Mutating a helical minibinder against an invasion associated locus B family protein

The site on this invasion associated locus B family protein from Piscirickettsiaceae posed a mixed chemical problem. Its strands and loops set hydrophobic side chains among charged groups and exposed backbone, so a binder had to cover nonpolar surface while accommodating polar neighbors. All structures and effects on binding described here were computed, and none was measured experimentally.

Target sequence: MTRLLHPLLFSLGLMLVHPAWSQNPLPASNAGNQGNPPQSQQHGDWLEVCVQQNGQTRCQAQQTLQRKTQQGAMRMLQVTVSQDAQGNLGLQLITPLGVNVASGLLLKVDEGKEYQIPFLTCLQDGCLGIHKLDAALLGAMKAGNTAKVAFRPFNQKKPLVINVSLKGFTAAIQKVE

Starting 71-residue binder: MDEEMKERLRRMGRRAGLDLENMVRKLSVDDVIYAADYFAQNPDVSPEQREGYRRFLEEYPEELEELARSE

Co-folded model of the target and the binder:
Amino acid sequence: MTRLLHPLLFSLGLMLVHPAWSQNPLPASNAGNQGNPPQSQQHGDWLEVCVQQNGQTRCQAQQTLQRKTQQGAMRMLQVTVSQDAQGNLGLQLITPLGVNVASGLLLKVDEGKEYQIPFLTCLQDGCLGIHKLDAALLGAMKAGNTAKVAFRPFNQKKPLVINVSLKGFTAAIQKVE
Amino acid sequence: MDEEMKERLRRMGRRAGLDLENMVRKLSVDDVIYAADYFAQNPDVSPEQREGYRRFLEEYPEELEELARSE
Repeated sequence: MTRLLHPLLFSLGLMLVHPAWSQNPLPASNAGNQGNPPQSQQHGDWLEVCVQQNGQTRCQAQQTLQRKTQQGAMRMLQVTVSQDAQGNLGLQLITPLGVNVASGLLLKVDEGKEYQIPFLTCLQDGCLGIHKLDAALLGAMKAGNTAKVAFRPFNQKKPLVINVSLKGFTAAIQKVE
Repeated sequence: MDEEMKERLRRMGRRAGLDLENMVRKLSVDDVIYAADYFAQNPDVSPEQREGYRRFLEEYPEELEELARSE
């Protein structure tokens, strides 16, 4: 007797292949930080988050994009802009786990230049891409309407394309840059 | 970055207890510095690795700045 289980497969995964993604901005949240409480302010679709540390204010700007699944809301992308300790401005892209790591991410603002961003690693909350936010990319994001971010789920040929609104981006990074 | 710059970064990483091969292969010097700062503060990175990234950034900041300018 090789197997008693019939392949009575629930097509459970079919619920996850909806072509229309929800690009809803998340509500403001101050959860998760230790030390001085963070102060946050929403600017259009971007959240400015600032903390006081050692008498200095440090700020970042972020947008988190989710979609509804059978298991609740799933974060599809987090975009964060922040300075490092040397004052260099950078972009962090965090995708879900279960992605094709070798293909990396693509970023394009409106109809502008395409940026190839490699995945560095996958941590508990997702897979991470990092890219310097130089004057050209920063200017494009301040002037543009949408940053398209694309990545491939594991073993899928067609990429997922996430539309990141740039509404409020310039205001959200005033204290970050 | 050229192979000499990559090897310098690899050595600096090893002195801090890190293996930077994947990062130096994929990233510019500025992006390596930014990523190291991110990992030094990330709670999902082990305390030992966070300390390694902190040492990498702090022990010879002039060498990192020189490498960034040279690229």

In the starting model, the binder's third helix placed Y34, Y38 and F39 against the target's strands, while N22 and K26 on its second helix hydrogen-bonded to the target backbone. Each step mutated the incumbent, the best design so far, and was compared with it.

The first step, L57R in the binder's fourth helix, weakened the modeled interface and was discarded. Leucine had made no lasting contact, whereas arginine lay against target Q86 and hydrogen-bonded to it. These added contacts did not explain the loss.

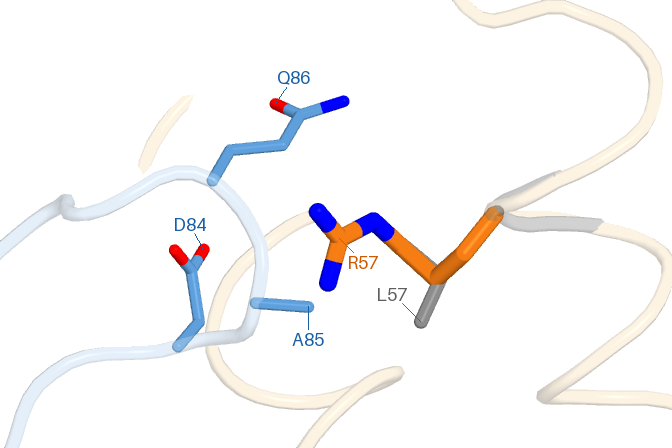
L57R is shown near target D84, A85 and Q86, with the old binder overlaid on the new pose, the old side chain gray, the new one orange and target residues blue. Dashes in these pictures mark polar contacts in a single prediction; the text counts only contacts that most of the models share.

The D37Y and D44H form of the binder was predicted to grip the target far less tightly and was dropped. Binder D37 had rested on target D84 and hydrogen-bonded to the A85 backbone, while binder D44 had only grazed the target's L123–D125 loop. The variant could not be placed reliably, perhaps because one or both rings were too bulky.

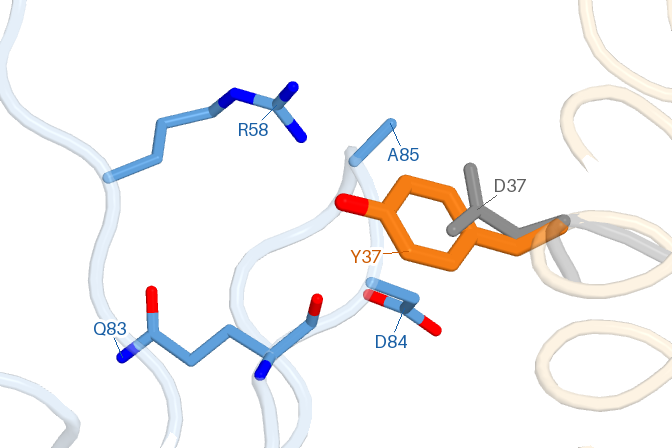
D37Y is overlaid on the earlier design's pose near target R58, Q83, D84 and A85.

With D44Q, in the loop after the binder's third helix, predicted affinity climbed, and the variant became the incumbent. Unlike aspartate, glutamine settled against target L123 and D125, hydrogen-bonding to the backbone of Q124 and D125 and to the D125 side chain. A longer, neutral amide probably suited this spot because it could donate hydrogen bonds without repelling the target's acid.

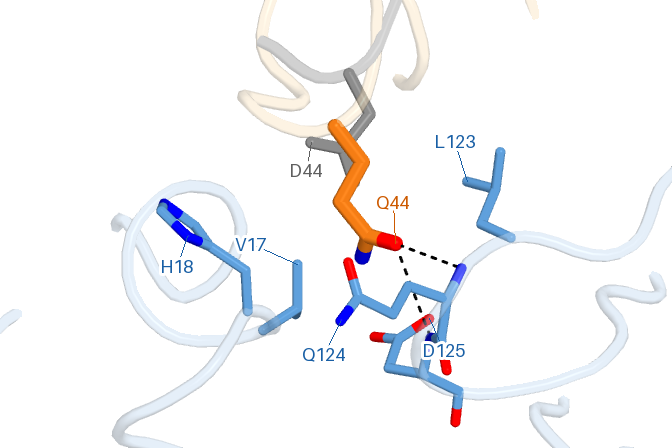
D44Q is shown with target L123, Q124 and D125.

For D31E with D37T, both in the third helix, the computed call was far better, and both were carried forward. Glutamate kept aspartate's contact with target H131 and its bond to the K132 backbone, and added a hydrogen bond to H131 and packing against K132, plausibly through its longer reach. Threonine reproduced the old contacts with target D84 and A85. Nearby, binder I33 gained contact with target D84 and Q86.

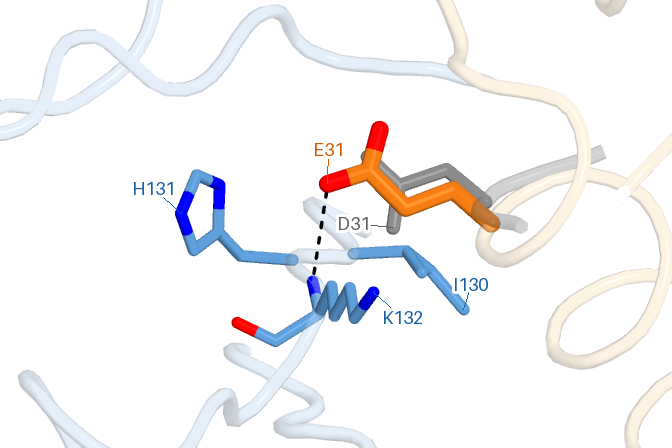
D31E is shown with target I130, H131 and K132.

After E31L and L57R, the complex was expected to form far less readily, so the incumbent stood. Binder L31 lay against target I130, H131 and K132 but lacked glutamate's hydrogen bonds. Binder R57 only brushed target A85, where leucine had come to rest, and binder I33 lost its new contacts. L57R had already been unfavorable alone, so the loss could not be assigned simply to E31L.

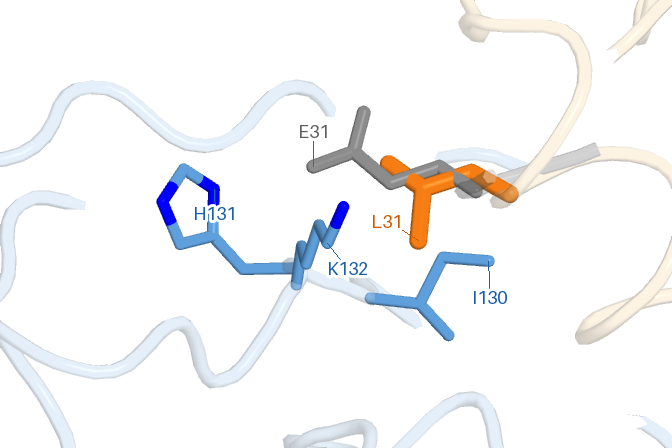
E31L is shown with target I130, H131 and K132.

The model indicated that K26R with Q44E greatly weakened the interface, and neither was kept. Arginine preserved lysine's bond to the target F119 backbone but lost its packing against P118 and L120, and binder N22 lost its backbone hydrogen bond. Glutamate still bonded to the target loop's backbone, but replaced the bond to the D125 side chain with a close approach of like charges. Repulsion and lost packing may both have contributed.

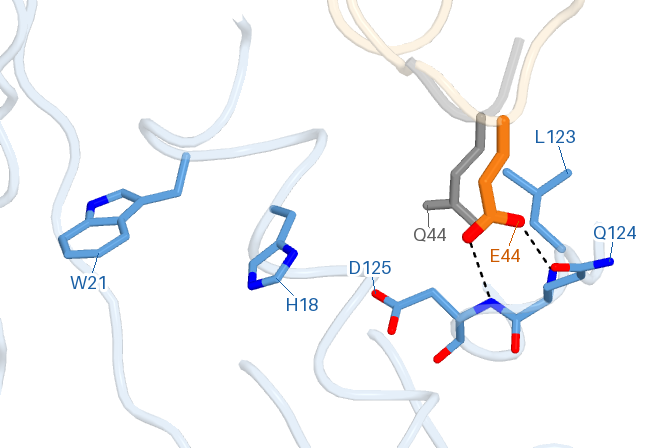
Q44E is shown with target L123, Q124 and D125.

The A35M form had a far looser predicted grip and was rejected. Alanine, on the binder's third helix, had made only glancing contact with target L120, and methionine left no dependable binding pose. The likeliest reading was that the helix sat too close to the target here to admit a long side chain.

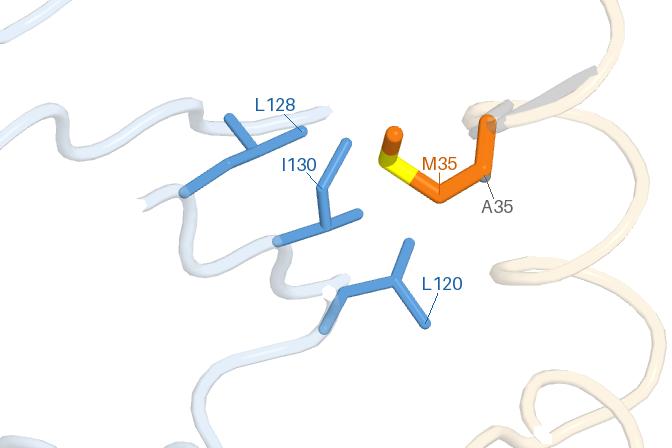
A35M is overlaid on the earlier design's pose near target L120, L128 and I130.

Where the reversion T37D was made, predicted affinity was roughly preserved, and the incumbent kept T37. Aspartate still touched target D84, although the bond to the A85 backbone and some neighboring packing disappeared. This tolerance pointed to D31E as the main source of the earlier paired gain.

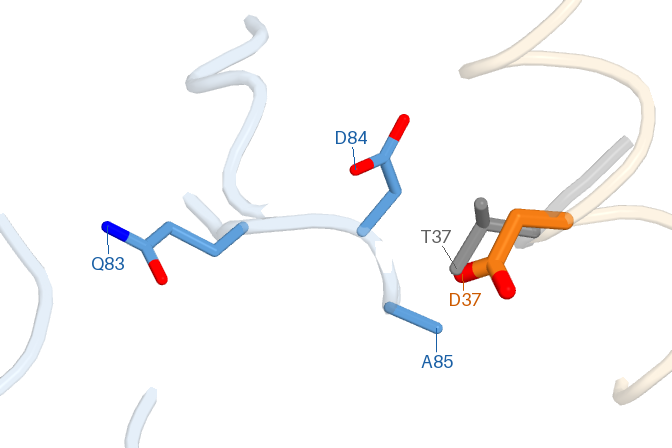
T37D is shown with target Q83, D84 and A85.

For N22G with Y34F, the prediction was worse, and the pair was set aside. Glycine gave up asparagine's hydrogen bond to the target L120 backbone and may also have loosened the second helix. Phenylalanine retained most of tyrosine's packing but, lacking the hydroxyl, lost the bonds to target S82, Q92 and the G90 backbone. The costs of the two mutations were not separated.

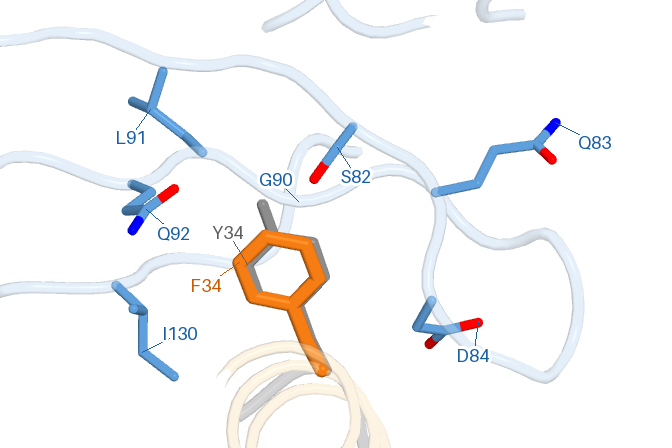
Y34F is shown among target S82, D84, G90, Q92 and I130.

With D30N, the complex was expected to form about as readily, and the incumbent was unchanged. Aspartate had formed a salt bridge with target K132, whereas asparagine only skimmed that residue, D84 and N88. The ion pair apparently added little, as can happen when water competes for both charges.

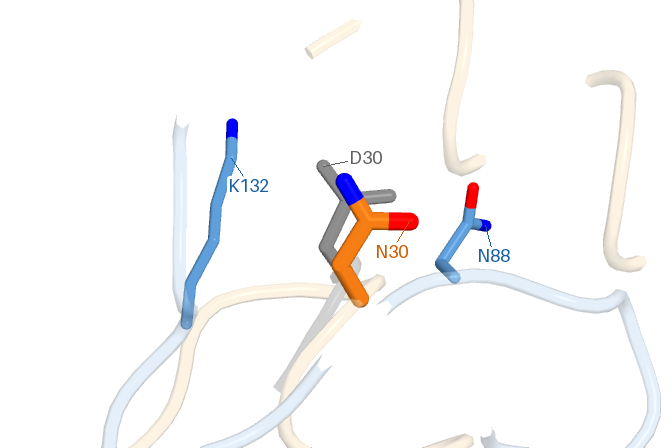
D30N is shown with target N88 and K132.

Together, A35F and Q44Y greatly weakened the modeled interface and were discarded. Aromatic rings replaced both the small alanine near target L120 and the glutamine bonded to target Q124 and D125, and no trustworthy pose emerged. Crowding at either position, or loss of the amide's bonds, could have been responsible.

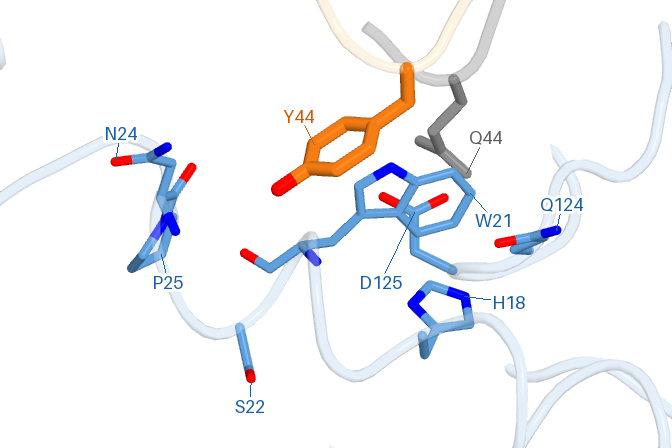
Q44Y is overlaid on the earlier design's pose near target H18, W21, Q124 and D125.

The E31M and E65R form was predicted to grip more tightly and became the incumbent. Methionine lay against target K132 without glutamate's hydrogen bonds. In the binder's fifth helix, E65 had grazed target Q86, and arginine found no stable partner. Elsewhere, binder D30 and Y34 gained contact with target N88, and Y34 regained a bond to the target S82 backbone, while binder T37 lost its bond to target A85. These exchanges did not clearly explain the gain, and neither mutation could be credited alone.

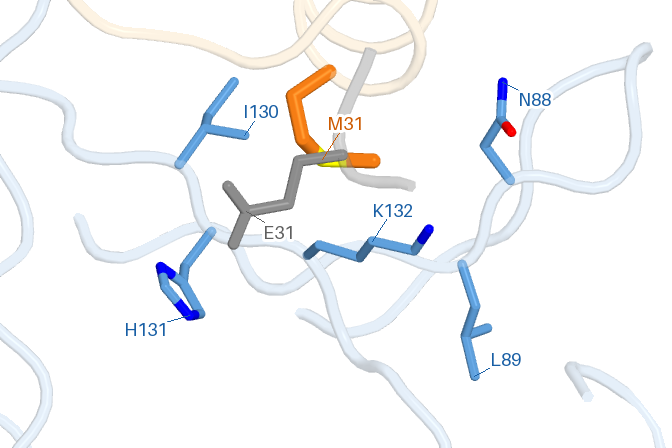
E31M is shown with target N88, L89, I130, H131 and K132.

Where Q44F and E58P were made, predicted affinity fell sharply, and both were dropped. The variant could not be positioned with confidence. Phenylalanine had no side-chain group to replace glutamine's hydrogen bonds with the target loop. Binder E58 had no consistent target contact, but proline there may have disrupted the fourth helix.

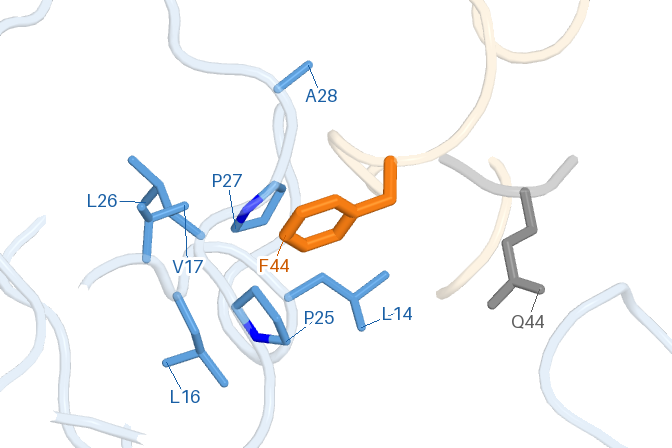
Q44F is overlaid on the earlier design's pose near target L14, L16, V17 and P25–A28.

After E58Q alone, the complex was expected to form about as readily as before, and the incumbent retained E58. Neither side chain engaged the target steadily, consistent with a position where the charge mattered little.

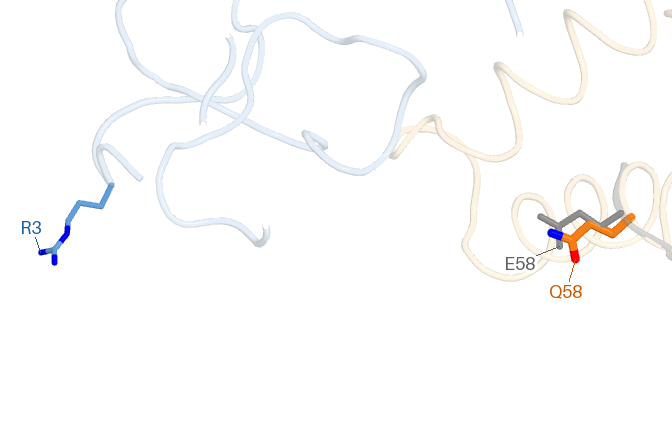
E58Q is shown with target R3.

In the model, A40V with Q41N weakened the interface, and the pair was not adopted. Neither third-helix position held a lasting target contact before or after. Binder D30 lost contact with target N88, but that had also happened without penalty under E58Q, so the contacts left the result unexplained. The lower helix propensities of valine and asparagine offered one possible cause.

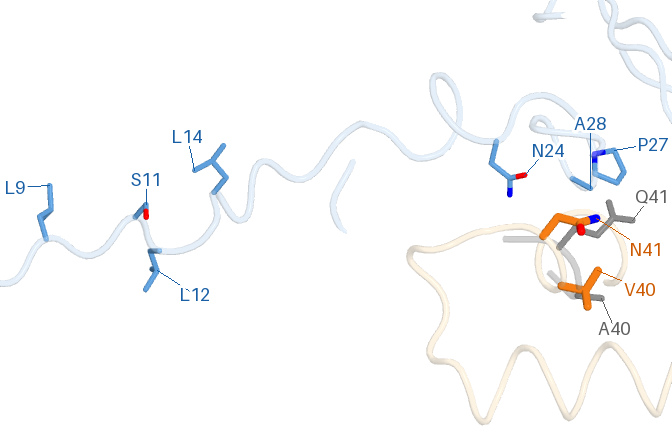
A40V and Q41N are shown with target L9, S11, L12, L14, N24, P27 and A28.

The best design overall carried D31M, D37T, D44Q and E65R. It was predicted to bind far better than the starting design, with a confidently modeled interface.

Final binder: MDEEMKERLRRMGRRAGLDLENMVRKLSVDMVIYAATYFAQNPQVSPEQREGYRRFLEEYPEELRELARSE

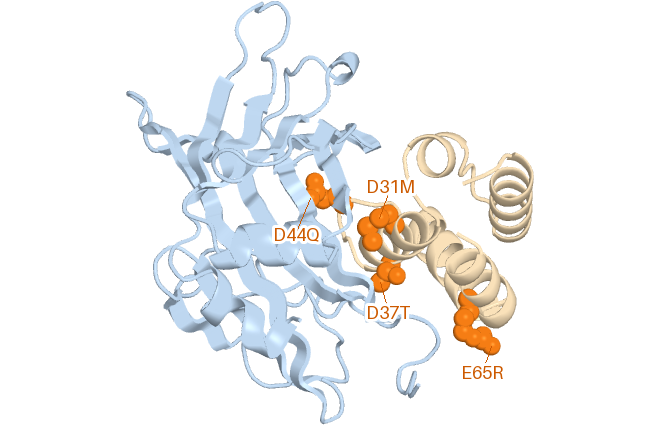
The whole final complex is shown with the target pale blue, the binder pale orange and side chains that differ from the start as orange spheres.

Overall, the predictions favored a binder that laid an aromatic helix face across the target's strands. Binder Y34 supplied both a ring for packing and a hydroxyl for target S82, G90 and Q92, while binder Y38 and F39, which were never varied, covered target L128 and its neighbors. Binder N22 and K26 bonded to the target backbone at L120 and F119, although they, like Y34, were changed only alongside another mutation. The clearest single gain came from glutamine at binder position 44, a neutral hydrogen-bond donor facing target D125. At binder position 31, the improved designs carried a long, unbranched side chain, glutamate or methionine, against target K132.

Binder positions 30, 37 and 58 tolerated modest polar substitutions, whereas position 35 appeared to need a small residue. The predictions disfavored arginine at binder position 57. On the weaker evidence of paired mutations, they also argued against a glutamate or an aromatic ring at position 44, a bulky ring at position 37, and poor helix formers at positions 22, 40, 41 and 58.